# Antibody replacements against a 2'-phosphotransferase

The target is a 2'-phosphotransferase from Gammaproteobacteria.

Target sequence (residues unprefixed): MDQSDRKISKFLSYVLRHQPESIGLTLDSEGWADIGTLIKCAAKYGKRLNRVIIENIVESNDKKRFSISADQKHIRQITEFG

Starting Fv (heavy chain H:, light chain L:, each numbered sequentially): VH: EVQLLESGGGVVQPGGSLRLSCAASGFISISRGMNWVRQAPGRGLEWVSAIKGREGSTYYADSVKGRFTISRDNSKNTLYLQMNSLRAEDTAVYYCAKSLQIEYPGGHYPIIKYWGQGTLVTVSS VL: DIVMTQSPLSLPVTPGEPASISCRSSQSLVKPKGTNVLDWYLQKPGQSPQLLIYLSSYRDSGVPDRFSGSGSGTDFTLKISRVEAEDVGVYYCMQTYQDPYTFGQGTRLEIK

Modelled complex:
Amino acid sequence: MDQSDRKISKFLSYVLRHQPESIGLTLDSEGWADIGTLIKCAAKYGKRLNRVIIENIVESNDKKRFSISADQKHIRQITEFG
Amino acid sequence: EVQLLESGGGVVQPGGSLRLSCAASGFISISRGMNWVRQAPGRGLEWVSAIKGREGSTYYADSVKGRFTISRDNSKNTLYLQMNSLRAEDTAVYYCAKSLQIEYPGGHYPIIKYWGQGTLVTVSS
Amino acid sequence: DIVMTQSPLSLPVTPGEPASISCRSSQSLVKPKGTNVLDWYLQKPGQSPQLLIYLSSYRDSGVPDRFSGSGSGTDFTLKISRVEAEDVGVYYCMQTYQDPYTFGQGTRLEIK
Repeated sequence: MDQSDRKISKFLSYVLRHQPESIGLTLDSEGWADIGTLIKCAAKYGKRLNRVIIENIVESNDKKRFSISADQKHIRQITEFG
Repeated sequence: EVQLLESGGGVVQPGGSLRLSCAASGFISISRGMNWVRQAPGRGLEWVSAIKGREGSTYYADSVKGRFTISRDNSKNTLYLQMNSLRAEDTAVYYCAKSLQIEYPGGHYPIIKYWGQGTLVTVSS
Repeated sequence: DIVMTQSPLSLPVTPGEPASISCRSSQSLVKPKGTNVLDWYLQKPGQSPQLLIYLSSYRDSGVPDRFSGSGSGTDFTLKISRVEAEDVGVYYCMQTYQDPYTFGQGTRLEIK
């Protein structure tokens, strides 16, 4: 189970930090992606995500690599730890 | 799709013990912020206990400190509340609830978003 | 401990009319940078509590926009612009500003 979470975490880090366009995703100027759009884009590239999976990845990450926005609609990679 | 299911409630005499369980399903993990909240019959909500972070720091309301212990078993995806030295005033429906951390200016904040259906604990002579 | 005081405790409302519920905390719930750590819950008859509003003014997903929250510091308000029959239940404010987390006494909203 942790191995599956690690694969999803690596995928999210790659997309949100390096190559959002690799799945057709656009980030805003502060690095936020719409979670609904992220799920749709990921599905086209064979990654089955849902909101609960994403929430769990954000919650389970020891180093807080990801954040969910206050409106609960957006996710980003935290590029600075702290 | 997220489901939290409490169990282990029942009738017990004062001074007795019970262990409540909360099984999580629907891809939900209990490895972070989890809470117990209780509600005495006809009364309001009272927060009882939380386990926070991966390190599992534990927190308790004063009314239960020293008598209740919150814990979790990640391999079973299950949260527990061990209740000892039970008193009549502990009679309540006990809810398991999961926090979600969200980012707002100045930090990250818990919101208690997912709730179970509750399990009834009755402490009576 | 932070004491949360709600008013009114009982709120009979005619369907279609507005409702307003007040919550006052015994100390400021404002974190640095201005965040107000105050949430609102609804417990419908026979159901578990459900999150409505968090951080004073954000609606949780699926919550109708007739619900709104406002306030800062120690004084907070939940408003329902047009009460519907499904809004019946007990409303609680709650702080997670500091341990122990505490709830208000609840406001019972009823259709009259």

All structures and binding effects here are computed predictions, not measurements.

## 1. H:Q101R

In CDR-H3, H:Q101 packs against E59 and makes a backbone hydrogen bond to it. With arginine, predicted binding is essentially unchanged. The candidate has no reliable pose to interpret, and the starting sequence remains the working design.

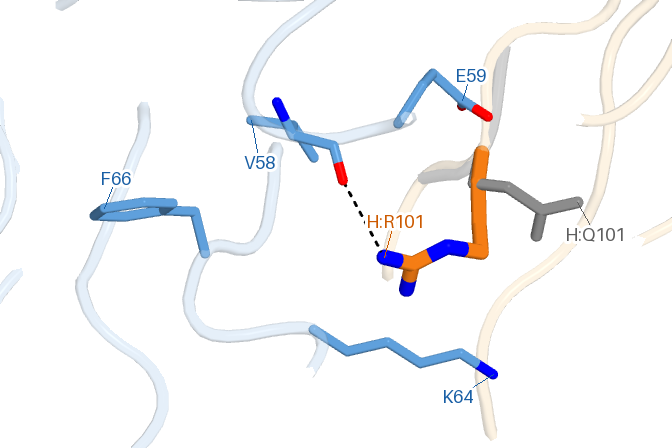
H:Q101R near V58, E59, K64 and F66, with the old side chain gray, the new one orange and target residues blue. The close-ups each come from a single predicted structure, whose polar contacts are dashed; the discussion ignores those that don't recur across predictions.

## 2. H:K113M

H:K113, in CDR-H3, forms a salt bridge with E55 and a hydrogen bond with Q72. Methionine is predicted to weaken binding, so lysine stays. The new pose is uncertain, but an uncharged side chain cannot preserve the salt bridge, which may explain the loss.

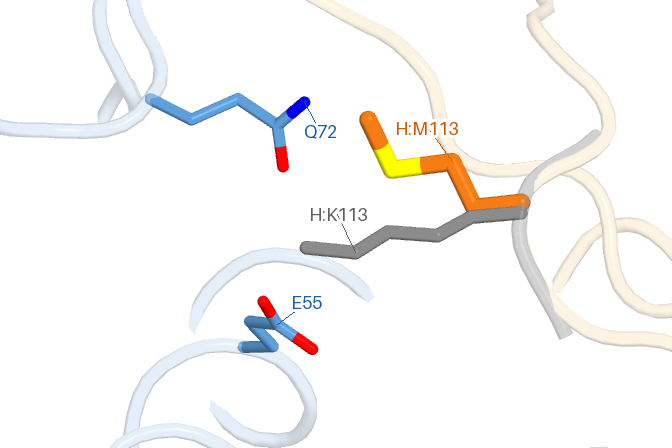
H:K113M, laid onto the earlier design's pose, with E55 and Q72.

## 3. H:R54S

H:R54 in CDR-H2 lies against D62 and forms a salt bridge with it. The replacement brings a predicted gain and enters the working design. Serine hardly reaches D62. Meanwhile CDR-H1 shifts: H:G26 and H:I28 take over backbone bonding to N56 from H:F27, and H:I28 meets D5. The local contacts do not explain the gain.

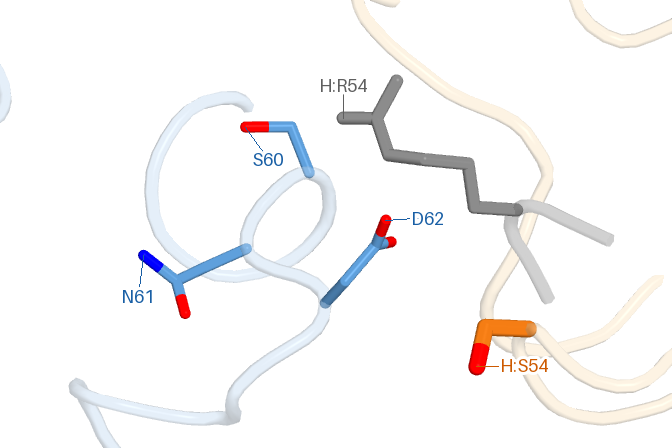
H:R54S beside S60, N61 and D62.

## 4. H:Q101R

This replacement now comes alongside H:S54, where H:Q101 holds E59 through a backbone hydrogen bond. The candidate ranks worse and is dropped. Its pose is again unreliable, but the differing outcome suggests that the effect depends on the surrounding sequence.

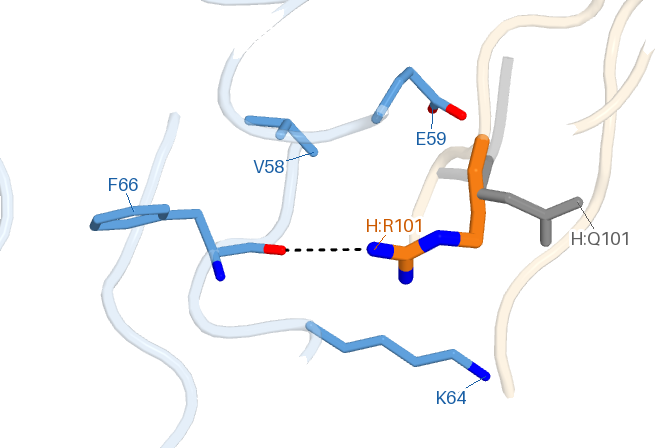
H:Q101R with V58, E59, K64 and F66.

## 5. H:Y104A

The ring of H:Y104 in CDR-H3 rests on A70. With alanine the modelled interaction gets stronger, and the replacement is kept. Alanine only grazes A70, while H:V2 and H:F27 recover their starting contacts with V52, I53 and N56. The ring appears dispensable, though why removing it helps is unclear.

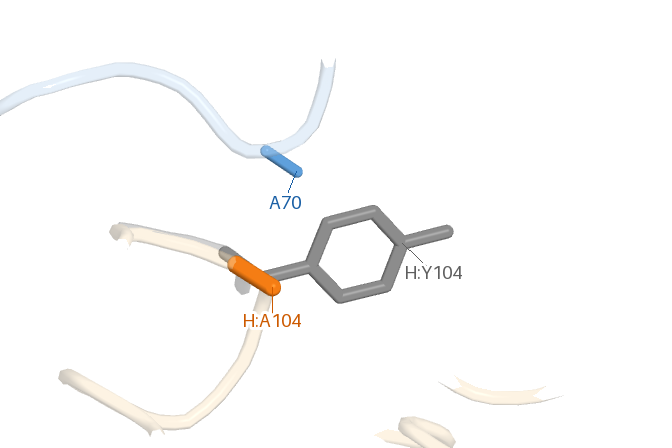
H:Y104A next to A70.

## 6. H:I28V

H:I28 in CDR-H1 currently just brushes N56. Valine ranks about the same and is not adopted. It makes faint contact with V52 and N56, and framework residue L:Y54 stops packing on A70. So peripheral a side chain probably has little to lose from shortening.

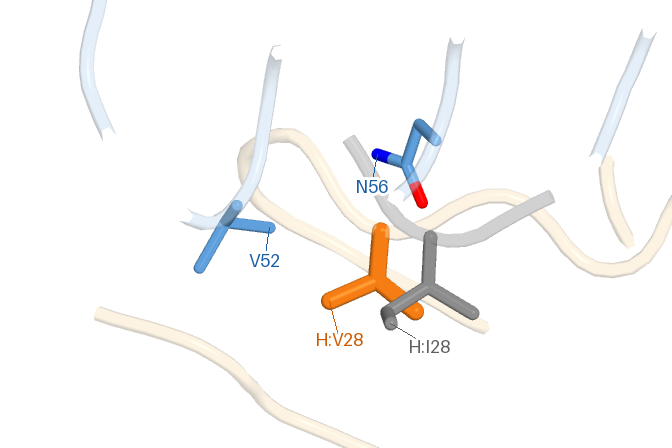
H:I28V near V52 and N56.

## 7. H:I102V, L:V30L and L:D60H

H:I102 in CDR-H3 packs against A70, L:V30 in CDR-L1 has no lasting target contact, and L:D60 in CDR-L2 hydrogen-bonds to Q72. Together the replacements are predicted to strengthen binding, and all are carried forward.

H:V102 keeps the A70 contact, L:L30 stays off the target, and L:H60 only skims Q72. CDR-H1 shifts again, bringing H:I28 onto M1 and D5. Removing a negative charge near an acidic surface may help, but no replacement can be credited alone.

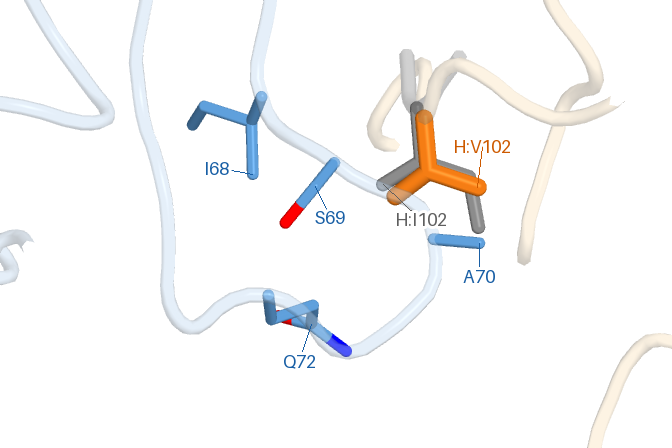
H:I102V with I68, S69, A70 and Q72.

## 8. H:Q101R, H:G107E and L:Y58I

H:Q101 bonds to E59 through its backbone, H:G107 in CDR-H3 has no stable target contact, and L:Y58 in CDR-L2 covers A70 and D71. The result is a large predicted loss, and the working design stands.

H:R101 keeps the backbone bond but approaches the similarly charged K64. H:E107 finds no partner, and L:I58 reaches A70 but not D71. Repulsion and reduced packing could both contribute.

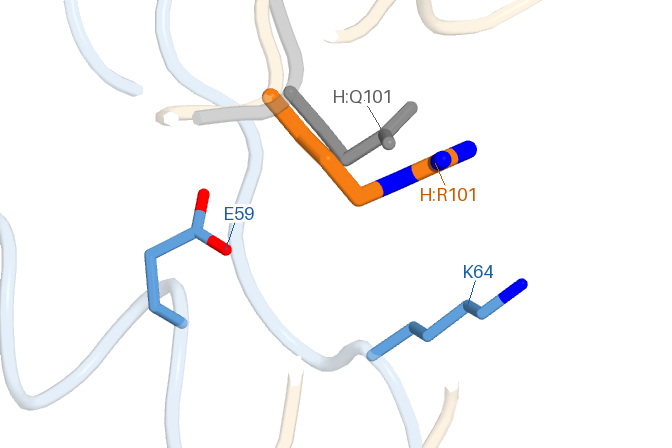
H:Q101R near E59 and K64.

## 9. H:V102T

H:V102 packs against A70, and threonine exchanges one of its methyl groups for a hydroxyl. The candidate ranks far worse and is discarded. Threonine still touches A70 and adds a hydrogen bond to Q72, but H:K113 and L:Y54 lose theirs to that residue. The new bond seems to disrupt a better arrangement.

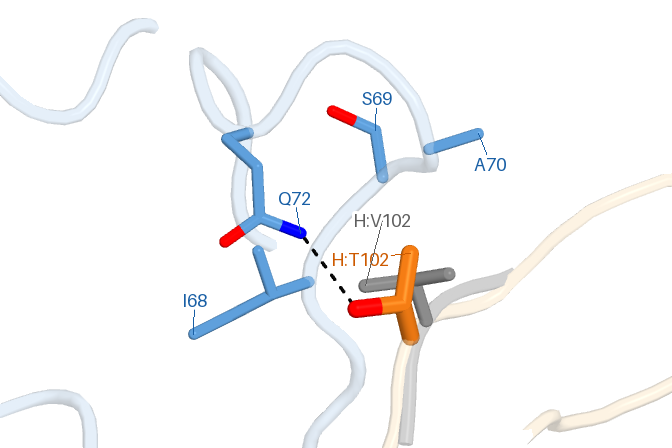
H:V102T among I68, S69, A70 and Q72.

## 10. H:S54D, H:L100D and H:Y114W

H:S54 now touches D62. In CDR-H3, H:L100 lies against E55 and E59, while H:Y114 packs on E55 and hydrogen-bonds to it. The modelled interaction gets much weaker, so none of these replacements is kept.

H:D100 puts a negative charge beside both glutamates, H:D54 scarcely meets D62, and H:W114 loses the bond to E55. Charge repulsion is a likely cause, though its share cannot be isolated.

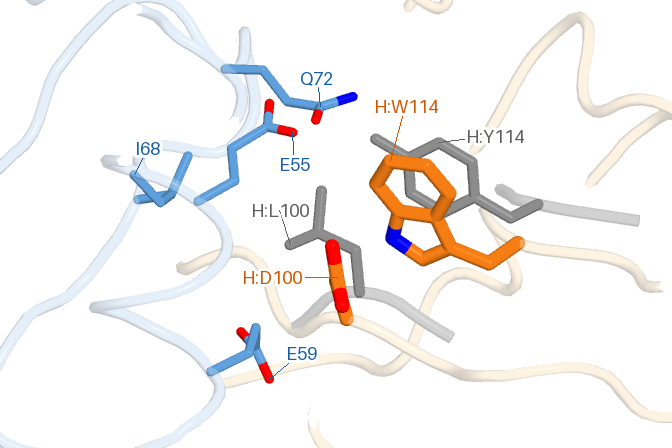
H:L100D and H:Y114W with E55, E59, I68 and Q72.

## 11. H:V102E, H:E103S and H:H108I

Within CDR-H3, H:V102 contacts A70 and H:H108 hydrogen-bonds to S67. H:E103 packs against W32 and S67, hydrogen-bonds to S67, pairs its backbone with those of I68 and A70, and forms a salt bridge with R76.

The combination is predicted to weaken binding greatly and is set aside. No dependable pose emerges. Serine cannot replace the salt bridge, nor isoleucine the side-chain hydrogen bond, so several anchors may fail together.

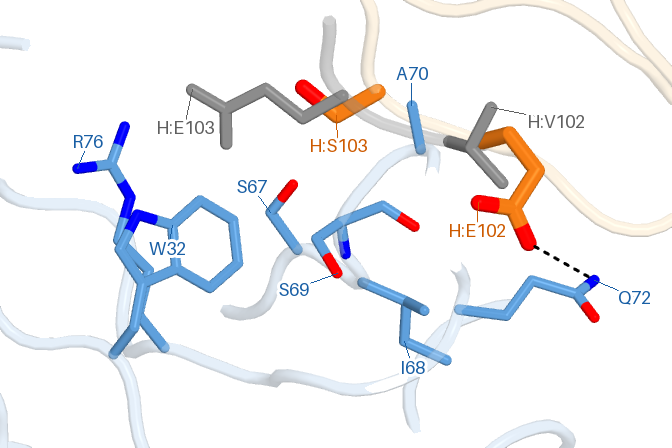
H:E103S and H:V102E with W32, S67, I68, S69, A70, Q72 and R76.

## 12. L:Y58D

L:Y58 rests on the target loop at A70 and D71. Aspartate produces a large predicted loss, and tyrosine is retained. The short side chain barely reaches A70 and no longer packs on D71. It probably both sacrifices the ring's broad surface and brings unsuitable charge toward an acidic loop.

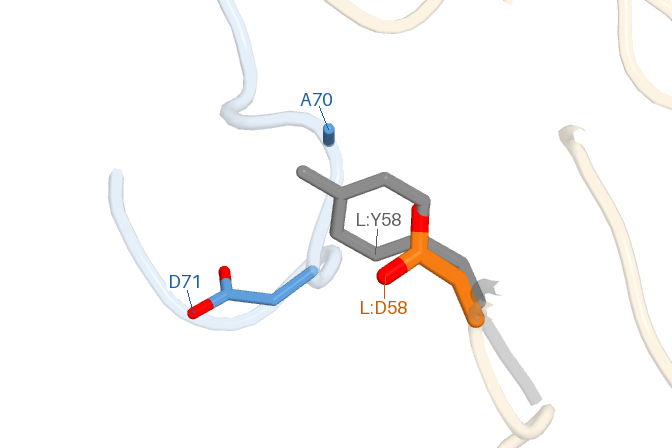
L:Y58D beside A70 and D71.

## 13. H:I28L

In the working design, H:I28 touches M1, D5, N56, I57 and S60. Leucine leaves predicted binding about level and is not taken up. It packs against only D5 and N56, adding a backbone hydrogen bond to the latter. Like valine earlier, it suggests that this position tolerates different aliphatic shapes.

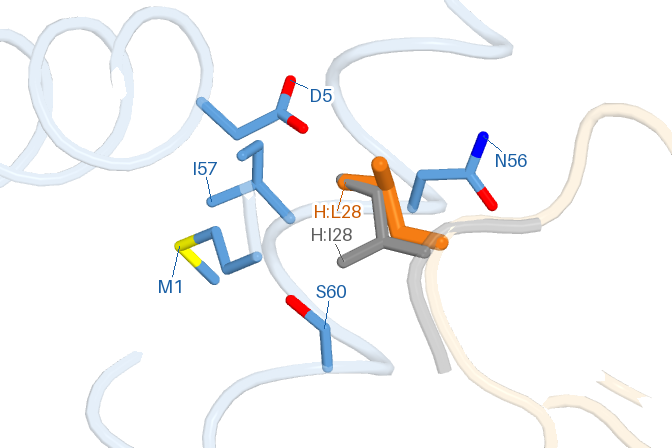
H:I28L with M1, D5, N56, I57 and S60.

## 14. H:A104Y, H:K113R and L:H60D

H:A104 and L:H60 lightly touch A70 and Q72 respectively, while H:K113 bonds to E55 and Q72. This candidate ranks worse, leaving the working design as it is.

H:R113 preserves lysine's interactions, L:D60 regains its hydrogen bond to Q72, and H:Y104 hardly touches A70. These contacts do not account for the loss, although undoing the earlier gain from H:Y104A may contribute.

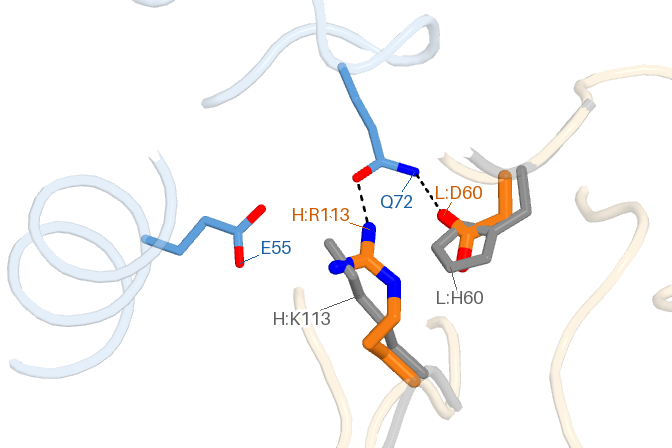
H:K113R and L:H60D near E55 and Q72.

## 15. H:S54R, H:L100R and H:Q101R

H:S54 touches D62, H:L100 packs against E55 and E59, and H:Q101 has its backbone bond to E59. The arginines yield a predicted gain, and this candidate becomes the working design.

H:R100 forms salt bridges with E55 and E59 and a hydrogen bond with N56. H:R54 pairs with D62, as does H:R32 of CDR-H1, while H:R101 merely brushes I68. Charge matching at H:100 is a plausible explanation, since aspartate there accompanied a loss and neither other arginine was favored when tested singly. Still, no candidate isolates it.

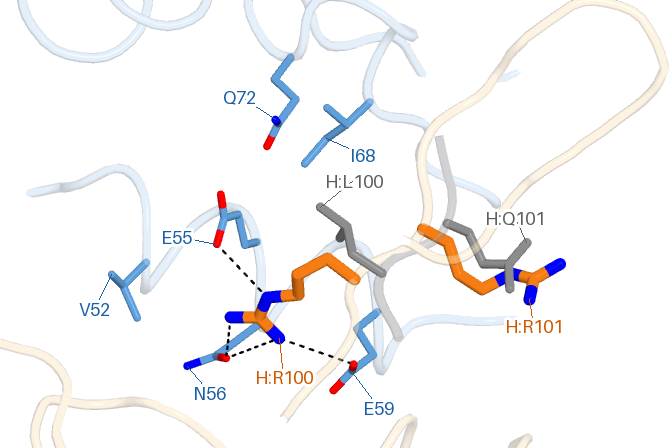
H:L100R and H:Q101R with V52, E55, N56, E59, I68 and Q72.

## 16. H:K98R

H:K98, at the base of CDR-H3, now forms a salt bridge with E59. With arginine the modelled interaction gets far weaker, so lysine remains. The salt bridge survives, and H:R101 even gains a backbone bond to E59. The contacts leave the loss unexplained, though the bulkier group may fit poorly here.

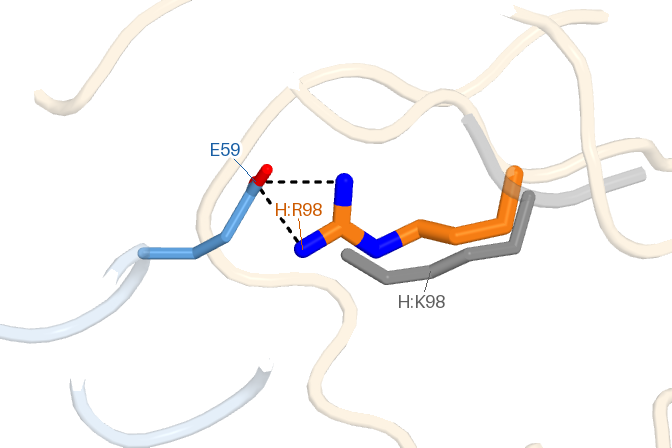
H:K98R next to E59.

## 17. H:G26P, H:F27Y and H:I111V

In CDR-H1, H:G26 grazes V52 and H:F27 makes a backbone hydrogen bond to N56. H:I111 in CDR-H3 packs against Q72. The candidate ranks much worse and is not carried forward.

H:P26 and H:V111 have no persistent target contact. H:Y27 packs on V52, backbone bonding to N56 passes to H:S29, and L:H60 loses a hydrogen bond it had formed with Q72. Proline may constrain the loop and valine may be too short, but the effects cannot be separated.

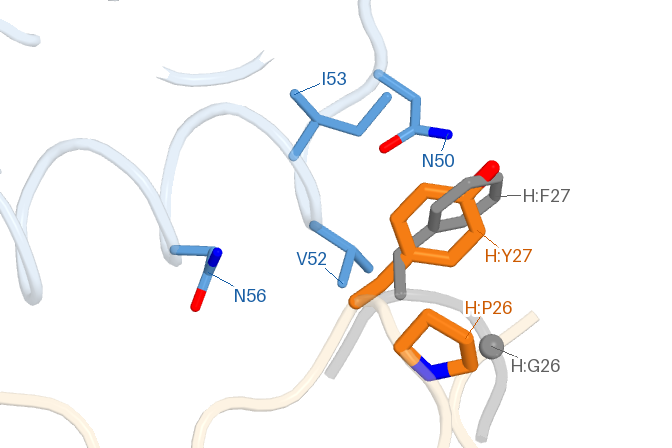
H:F27Y and H:G26P with N50, V52, I53 and N56.

## What the target wants from a binder

Candidate 15 is the best overall, ranking far better than the start with a confidently predicted interface. It carries H:L100R, H:Q101R, H:I102V, H:Y104A, L:V30L and L:D60H.

Final design: VH: EVQLLESGGGVVQPGGSLRLSCAASGFISISRGMNWVRQAPGRGLEWVSAIKGREGSTYYADSVKGRFTISRDNSKNTLYLQMNSLRAEDTAVYYCAKSRRVEAPGGHYPIIKYWGQGTLVTVSS VL: DIVMTQSPLSLPVTPGEPASISCRSSQSLLKPKGTNVLDWYLQKPGQSPQLLIYLSSYRHSGVPDRFSGSGSGTDFTLKISRVEAEDVGVYYCMQTYQDPYTFGQGTRLEIK

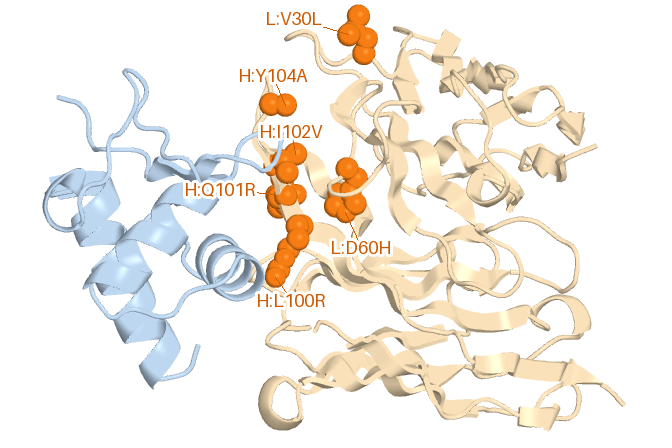
The final complex, with the target pale blue, the binder pale orange and side chains that differ from the start as orange spheres.

The predictions favor positive charge facing E55, E59 and D62, supplied by lysines at H:98 and H:113 and arginines at H:100 and H:32. H:R54 also pairs with D62, although serine there ranked better in an earlier context. The patch at W32, S67 and R76 instead suits the acidic H:E103, supported by H:H108 and by backbone pairing with I68 and A70.

Around A70, D71 and Q72, the models favor a nonpolar side chain at H:102, a small one at H:104 and tyrosine at L:58. H:K113 and L:Y54 hydrogen-bond to Q72, while H:Y114 does so to E55. H:28 accepts several aliphatic residues.

The predictions argue against acidic side chains at H:100 or L:58, removing the charge at H:113, and adding a polar group at H:102 that competes for Q72. Even a replacement that preserves charge and contacts, such as H:K98R, can carry a large predicted cost.